Side chains at an antibody interface with a BppU N-terminal domain-containing protein

An arginine on a short helix of the target, a BppU N-terminal domain-containing protein, lay between two acidic side chains of an antibody Fv, one from each chain. That arginine and the loops around it formed the site against which a series of Fv variants was compared. All structures described here were modeled, and the effects on binding are estimates that have not been tested by experiment.

Target sequence: MSNFVFKRGDTFNLNLQLVDMDDALQYPANDVRRAIDLTGYTFTSQVKTLDGTAVATLTCAVLNQSTQKGWLNVKSEASTAAWPLGLCQMDIKAVVSGTTQHTETLTFQVIDGVTA

Starting Fv: VH: QVQLVESGGGVVRPGRSLRLSCAASGFTFSDHYMNWVRQAPGKGLEWVAYILSDGNDKYYRDSVKGRFTISRDDSKNTLYLQMNSLRTEDTAVYYCARESIIRDENVPATNVIDVWGLGTTVTVSS VL: DIVMTQSPLSLSVTPGEPASISCRSSQSLLRIGGEIFLDWYLQKPGHSPQLLIYLASNRFSGVPDRFSGSGSGTEYTLKISRVEAEDVGVYYCMQDENLPLTFGQGTKLEIK

The two are predicted to dock like this:
């Protein structure tokens, strides 16, 4: 699902599991060995408009790799109330052992909530 | 106390069938992948098959595909290996082996084969 | 299939001296994220196998600290810092990266 809707002013807080997408792996979908060990990784994340205007820097926290292997929390510590309406994008930059990779870009729509 | 006890081994002629059983106790059997591993006389270990905890996903080494069927009955805590069209090269001690998730501090979670049964001997000879 | 090749296939060691067993894989066992799906087993005479080392270097519960594992890529080593009489048996490496799961040929450890 590449298009979700986010109501500005809400808490922006995602838990994500990073998994090995290699089709050659013979483990079933929920086998713990498909989850990527995040020990030693550094993660950063930003939200921008589609034209590249900065919206937010997100805080990334690696969860316990013994109990929640591959899990990363990505959240905005700051209020989201001032986020621009319309399409925004984000990804996660991962650095381990000098190697840098980005996740796929997630595009989502920022709207106002109904209740004030 | 975790235990795996195999049974059903014996001496049979080539082309015949045997059904091995492995009685499990001391753990929640339905939470674990289960394996059969064999060891021919004087030889090393050879993986044969495993079955996932859902009971439907089954994997075999090529030399036994189409002849052997792994299955499990979670209500009886029992793993099975139906061995058809047996060959002399199937002669071995057959071990039942439990696969478990290890969750140690400061080590990422993984699956390992952590408990082995005592084995049951299958001899296929003319 | 991933071929696992052990050396030596047999060794005799004086009690209290170190031992080293090598295991080579036909392709890298290193996964994305740095995990290495290689385990070591010991089969004592007359017994079924028991797990010693998992993920190349982690001792399984109850395994004495004289056992250690190391290696990466295609080359792995099990070391015993001081061999004791209870360490006799056949040592196997096993890869758990790809099906079929495959073992090395085994290394028989004996006491001189």
């Amino acid at each position: 699902m590449s298009n979700f809707v986010f109501k500005r002013g809400d808490t922006f807080n995602l838990n994500l599991q990073l998994v090995d997408m290699d089709d050659a792996l013979q483990y079933p979908a929920n086998d713990v060995r498909r989850a990527i060990d995040l020990t030693g990784y550094t993660f950063t994340s930003q939200v921008k408009t589609l034209d590249g205007t900065a919206v937010a820097t997100l805080t990334c926290a690696v969860l316990n790799q013994s109990t929640q292997k591959g899990w990363l929390n990505v959240k905005s510590e700051a209020s989201t109330a001032a986020w621009p309406l319309g399409l925004c994008q984000m990804d996660i930059k991962a650095v381990v052992s000098g190697t840098t990779q980005h996740t796929e870009t997630l595009t989502f729509q920022v709207i106002d909530g109904v209740t004030a | 106390q975790v235990q795996l006890v195999e049974s059903g081994g014996g001496v049979v002629r080539p082309g015949r069938s045997l059904r091995l059983s492995c009685a499990a106790s001391g753990f929640t059997f339905s939470d674990h992948y289960m394996n059969w591993v064999r060891q021919a006389p004087g030889k090393g270990l050879e993986w044969v098959a495993y079955i996932l905890s859902d009971g439907n996903d089954k994997y075999y080494r090529d030399s036994v595909k189409g002849r052997f069927t792994i299955s499990r009955d979670d209500s009886k805590n029992t793993l099975y290996l139906q061995m058809n069209s047996l060959r002399t090269e199937d002669t071995a001690v057959y071990y039942c082996a439990r696969e478990s998730i290890i969750r140690d501090e400061n080590v990422p979670a993984t699956n390992v084969i952590d408990v082995w049964g005592l084995g049951t001997t299958v001899t296929v000879s003319s | 299939d991933i071929v696992m090749t052990q050396s030596p296939l047999s060794l005799s060691v004086t009690p209290g001296e170190p031992a080293s067993i090598s295991c080579r894989s036909s392709q890298s066992l290193l996964r994305i994220g740095g995990e290495i799906f290689l385990d070591w087993y010991l089969q004592k005479p007359g017994h079924s196998p028991q797990l010693l080392i998992y993920l190349a270097s982690n001792r399984f519960s109850g395994v004495p600290d004289r056992f250690s594992g190391s290696g990466s890529g295609t080359e792995y080593t099990l070391k015993i810092s001081r061999v004791e009489a209870e360490d006799v048996g056949v040592y196997y490496c096993m890869q758990d990266e790809n099906l079929p799961l495959t073992f090395g040929q085994g290394t028989k450890l004996e006491i001189k």

Residues are numbered sequentially along each chain, without an antibody numbering scheme. The prefixes H: and L: mark the binder's heavy and light chains, and residues without a prefix belong to the target.

In the starting model, Arg33 formed salt bridges with H:Glu99 and L:Asp96, while L:Phe37 and H:Asn111 rested against it. The backbone of CDR-H3 made hydrogen bonds to Gln65, Ser66 and Lys69, and the light chain covered Leu25 through Tyr27. This Fv was the first working design, meaning the best sequence so far, from which each candidate was made and against which it was judged.

Candidate 1 was H:R103S+L:R31H. In CDR-H3, H:Arg103 had hydrogen-bonded to the backbone of Ser66, and in CDR-L1, L:Arg31 had paired with Asp20 and lain against Leu25. When it came to this pair, predicted binding got worse, and the working design was unchanged. The candidate could not be placed reliably on the target, so its contacts were unknown. Histidine is shorter than arginine and mostly uncharged, which might have mattered near Asp20, but the two mutations were not separated.

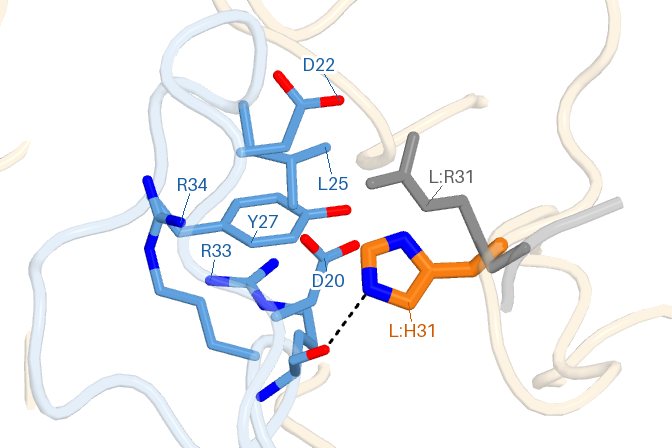
L:R31H is shown near Asp20, Leu25 and Arg33, with the old side chain in gray, the new one in orange and target residues in blue. Dashes in these pictures mark polar contacts in a single prediction; the text follows the consensus of the predictions, so the two can differ.

Candidate 2, L:R31W+L:F37Y, changed two CDR-L1 residues: the arginine that met Asp20 and Leu25, and the phenylalanine beside Arg33. The expected effect on affinity was detrimental, and the pair was set aside. No dependable binding geometry emerged. Tryptophan lacks arginine's charge and flexibility, and tyrosine adds a hydroxyl that needs room and a partner, so either could have been responsible.

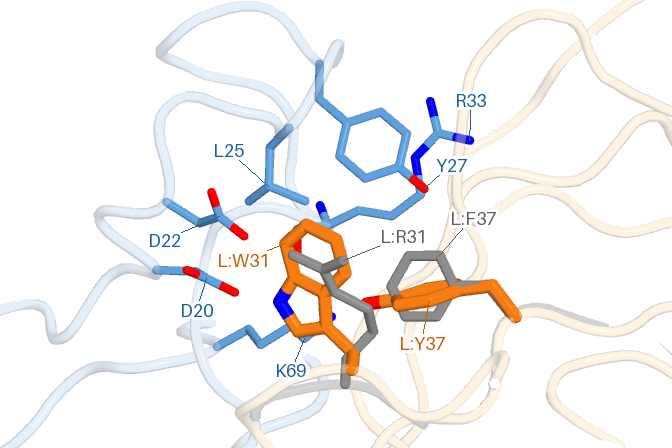
L:R31W+L:F37Y is overlaid on the earlier design's pose, with Asp20, Leu25, Tyr27 and Arg33 among the target residues drawn.

Candidate 3 carried H:R103T alone, replacing the arginine that bonded to the Ser66 backbone. Predicted affinity for this variant stayed about the same, and it was not adopted. Threonine only grazed Ser66, but the backbone of H:Asn106 gained a hydrogen bond to that residue. The loop apparently could hold Ser66 through its main chain, leaving the long side chain dispensable.

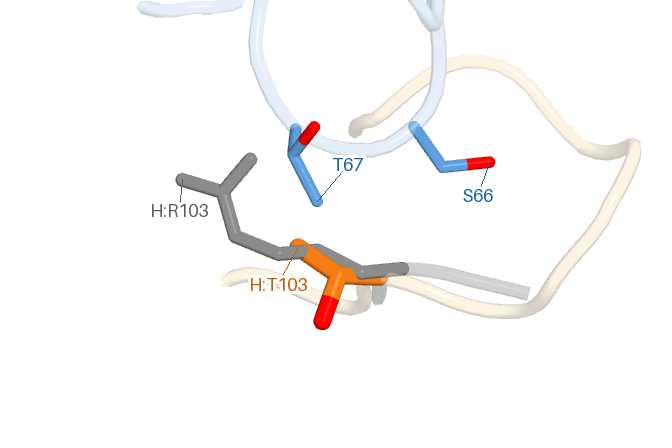
H:R103T is shown with target residues Ser66 and Thr67.

Candidate 4 was H:N106T+L:E35N. H:Asn106 in CDR-H3 had only brushed Ser66, whereas L:Glu35 in CDR-L1 had lain against Asp37 and formed a salt bridge with Lys69. With these mutations, modeled binding got worse, and neither was kept. The pose was too uncertain to assign contacts. A neutral, shorter asparagine cannot reproduce the ion pair with Lys69, which was a plausible cause, although threonine might also have disturbed the heavy-chain loop.

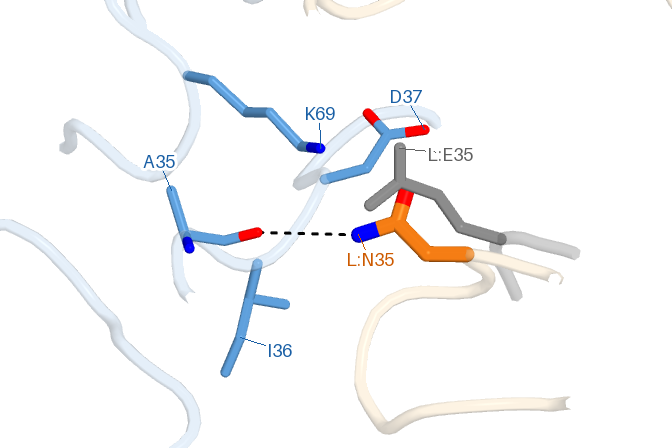
L:E35N is shown with Ala35, Ile36, Asp37 and Lys69 of the target.

Candidate 5, H:E105D+L:E35L, replaced the same partner of Asp37 and Lys69 and shortened a CDR-H3 glutamate that had scarcely reached Ser66. The computed effect on affinity was strongly detrimental, and the working design stood. Again there was no trustworthy pose. Leucine would offer only hydrocarbon to a charged patch, and might shield Lys69 from water without compensating its charge. A contribution from the heavy-chain mutation could not be excluded.

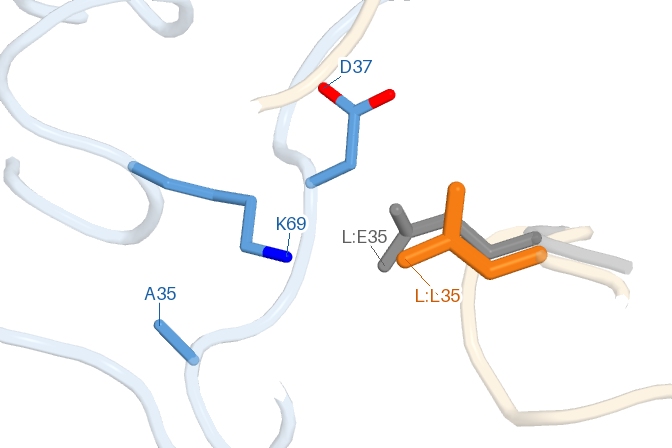
L:E35L is shown with target residues Ala35, Asp37 and Lys69.

Candidate 6, H:R103Q, put glutamine in place of the arginine bonded to the Ser66 backbone. Predicted affinity was essentially unchanged, and the starting Fv remained the working design. Glutamine made only glancing contact with Ser66 and Thr67. Two neutral residues had now been tolerated here, which suggested that L:R31H was the likelier source of the loss in candidate 1.

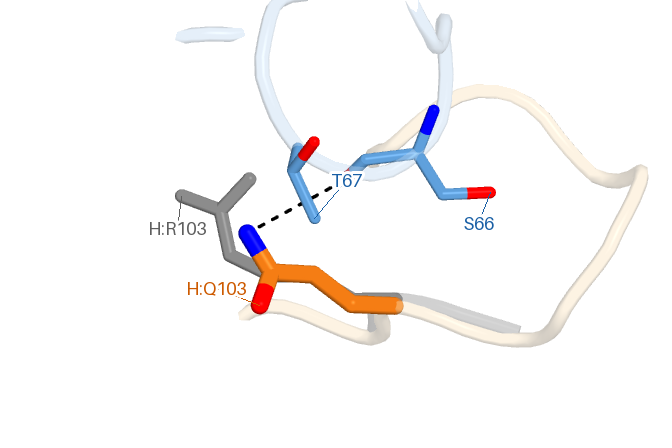
H:R103Q is shown beside Ser66 and Thr67 of the target.

Candidate 7 introduced L:N98S in CDR-L3, where asparagine had made no consistent contact with the target. For this mutation, predicted binding got better, and the candidate became the working design. Serine settled against Leu25, and contacts shifted across the interface. H:Tyr50 replaced H:Tyr33 as a hydrogen-bond partner of Asp31, H:Asn111 met Val32, and L:Ile32 left Ile36. L:Arg31 exchanged its Asp20 salt bridge for a hydrogen bond to the Arg33 backbone, so that bridge was apparently not essential. The smaller side chain may have let CDR-L3 sit more comfortably against the target, though the gain could not be traced to one contact.

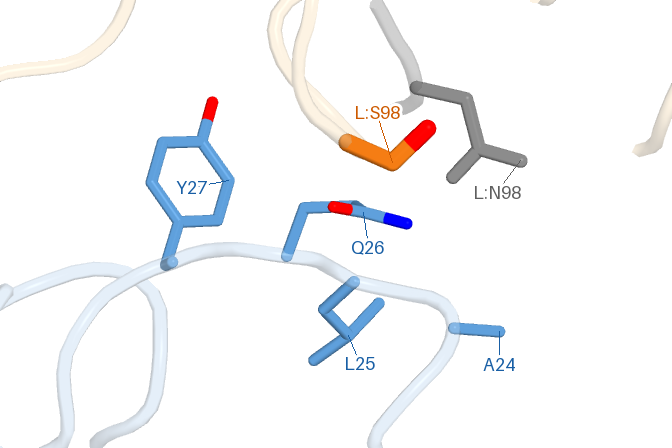
L:N98S is shown with the target segment Ala24 through Tyr27.

Candidate 8 added L:E97Y at the neighboring CDR-L3 position, where glutamate had rested on Leu25. The expected effect on affinity was beneficial, and the mutation joined L:N98S in the working design. Tyrosine also rested on Leu25. Elsewhere L:Ile32 regained Ile36 and the H:Asn106 backbone bonded to Ser66, while H:Ala109 lost its packing against Lys69. An aromatic ring probably suited the leucine better than a carboxylate, which is costly to withdraw from water beside a nonpolar surface.

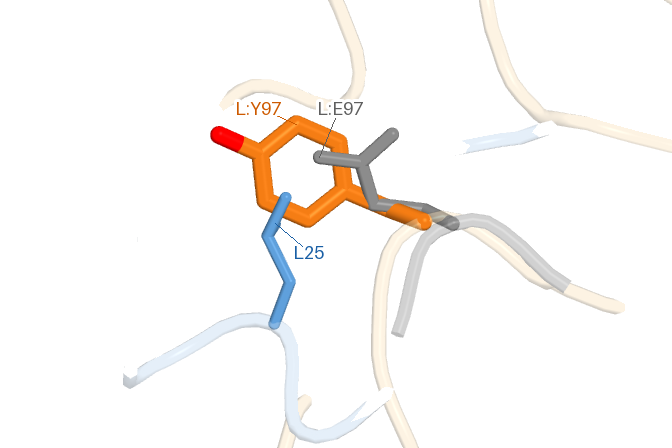
L:E97Y is shown with target residue Leu25.

Candidate 9 was H:V107N, at a CDR-H3 residue whose backbone had hydrogen-bonded to Ser66. Predicted affinity for the variant stayed about level, and valine was retained. Asparagine hardly met Ser66, and the bond from H:Asn106 also disappeared, but H:Pro108 gained contact with Gln65 and H:Ala109 packed against Lys69 again. The added packing may have offset the lost hydrogen bonds.

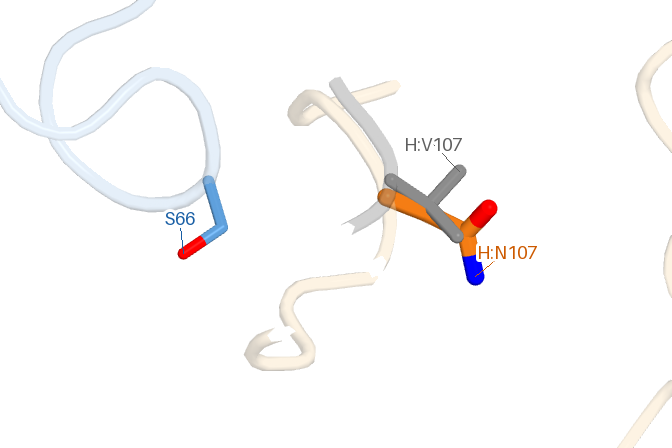
H:V107N is shown with target residue Ser66.

Candidate 10 combined two CDR-H3 mutations, H:I101L+H:R103T. H:Ile101 had lacked a steady partner, and H:Arg103 by this stage bonded to the backbone of Thr67. When it came to this combination, modeled binding improved, and both mutations entered the working design. Leucine reached Val32, threonine lay against Ser66, and L:Glu35 added close packing to its salt bridge with Lys69. Leucine branches farther from the backbone than isoleucine, which may have brought its methyl groups to Val32. The neutral result for H:R103T alone pointed toward leucine as the source of the gain, although that comparison was made in an earlier background.

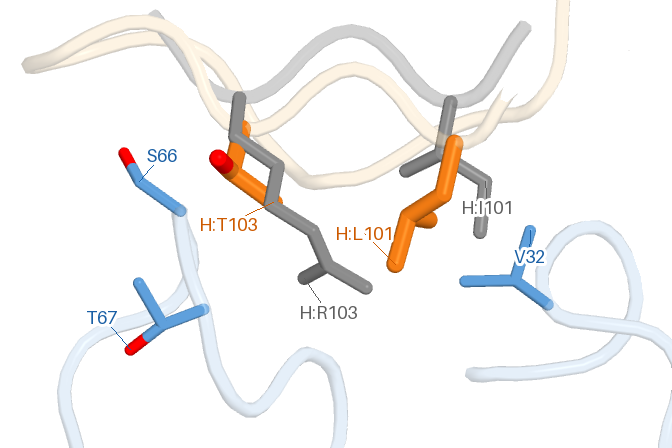
H:I101L+H:R103T is shown with Val32, Ser66 and Thr67 of the target.

Candidate 11 was L:D96Y+L:L99M, both in CDR-L3. L:Asp96 had formed a salt bridge with Arg33 and a backbone hydrogen bond to Tyr27. L:Leu99 had lain against Gln26 and Tyr27, with its backbone bonded to Leu25 and Gln26. The predicted effect on affinity was detrimental, and the pair was dropped. Tyrosine kept the backbone bond and touched Arg33, but could not balance its charge. Methionine preserved the packing without the backbone bonds, and H:Tyr59 lost contact with Pro28. The loss of polar interactions at either mutated position could have explained the decline.

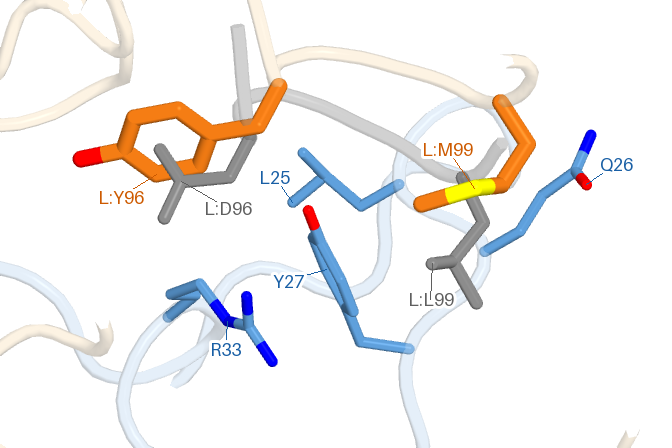
L:D96Y+L:L99M is shown with target residues Leu25, Gln26, Tyr27 and Arg33.

Candidate 12, H:T103Y+L:E35F, placed aromatic rings where threonine had touched Ser66 and where glutamate had met Asp37 and paired with Lys69. Predicted affinity for this variant went down sharply, leaving the working design as it was. Tyrosine still touched Ser66, but phenylalanine found no lasting partner. H:Leu101 lost Val32 and H:Tyr59 lost Pro28, although H:Tyr33 and H:Tyr50 gained contacts in that region. Every candidate lacking L:Glu35 had fared worse, making the missing Lys69 salt bridge the simplest explanation, though each also carried a second mutation.

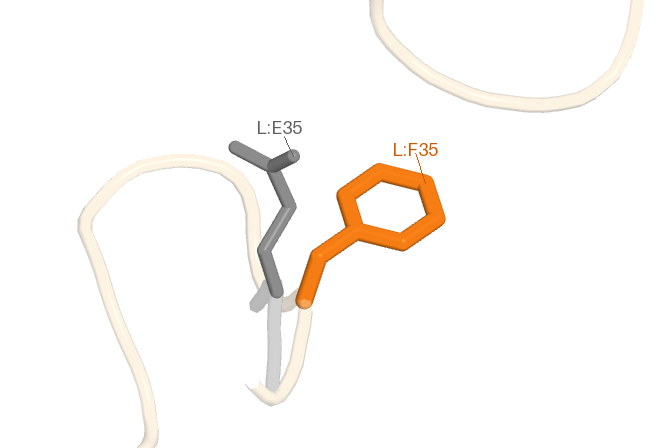
L:E35F is shown with the old binder overlaid on the new pose and no target residue near enough to be drawn.

Candidate 13 was L:L99I, at the leucine that lay against Gln26 and Tyr27 and bonded through its backbone to Leu25 and Gln26. Here, computed binding stayed about where it was, and leucine was retained. Isoleucine kept the packing and the main-chain bond to Leu25, losing the bond to Gln26. That bond therefore seemed to matter little, and either isomer appeared to fit.

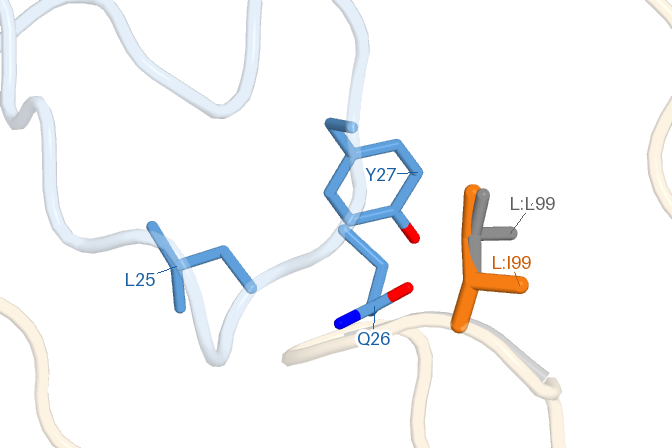
L:L99I is shown with Leu25, Gln26 and Tyr27 of the target.

Candidate 14, H:L101G+L:S98L, changed the leucine against Val32 and the serine against Leu25. The expected effect on affinity was detrimental, and neither mutation was carried forward. Glycine made no steady contact, while the new light-chain leucine still touched Leu25. H:Tyr33 gained contacts along Asn30 to Val32, but H:Tyr59 left Pro28 and H:Asp104 lost its backbone bond to Ser66. Glycine probably uncovered Val32 and loosened CDR-H3, and the bulkier residue in CDR-L3 may have undone the fit that serine allowed. Their shares of the loss could not be distinguished.

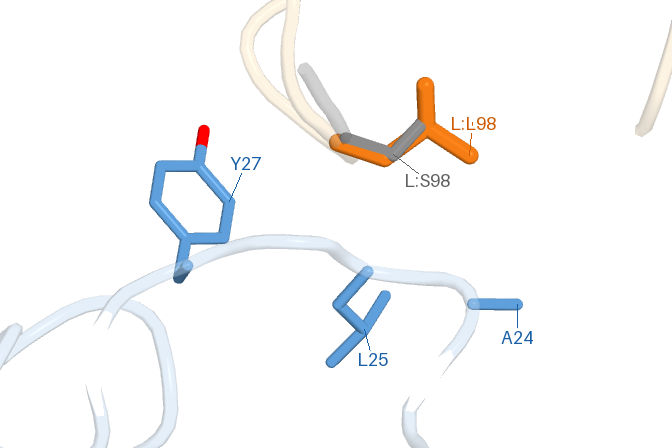
L:S98L is shown with target residues Ala24, Leu25 and Tyr27.

The best design overall was candidate 10, which differed from the start by H:I101L+H:R103T+L:E97Y+L:N98S. It was predicted to bind far better than the starting Fv, and its interface was modeled with confidence.

Final Fv: VH: QVQLVESGGGVVRPGRSLRLSCAASGFTFSDHYMNWVRQAPGKGLEWVAYILSDGNDKYYRDSVKGRFTISRDDSKNTLYLQMNSLRTEDTAVYYCARESLITDENVPATNVIDVWGLGTTVTVSS VL: DIVMTQSPLSLSVTPGEPASISCRSSQSLLRIGGEIFLDWYLQKPGHSPQLLIYLASNRFSGVPDRFSGSGSGTEYTLKISRVEAEDVGVYYCMQDYSLPLTFGQGTKLEIK

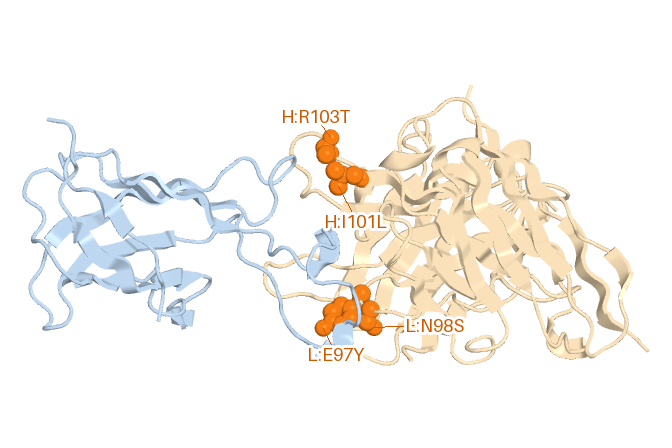
The whole final complex is shown with the target in pale blue, the binder in pale orange and the side chains that differ from the start as orange spheres.

Taken together, the predictions favored acidic partners for the target's two basic residues at this site: H:Glu99 and L:Asp96 for Arg33, and L:Glu35 for Lys69. H:Glu99 was never varied, and it also lay near the like charge of Asp31. Around these ion pairs, the models favored a leucine at H:101 against Val32, an aromatic ring at L:97 and a small residue at L:98 against Leu25, and a branched aliphatic side chain at L:99 against Gln26 and Tyr27. Arginine remained the supported choice at L:31, where it could both touch Leu25 and donate a hydrogen bond. The Gln65 and Ser66 loop was held mainly by the CDR-H3 backbone, and H:103 accepted arginine, threonine or glutamine.

The predictions argued against removing the charge at L:35, especially in favor of a hydrophobic residue. They also disfavored candidates with a ring at L:31 or L:96, or with glycine at H:101 and a bulky aliphatic residue at L:98. Each of these cautions came from paired mutations, and so was less firmly tied to one position than the predicted preferences for L:Tyr97 and L:Ser98.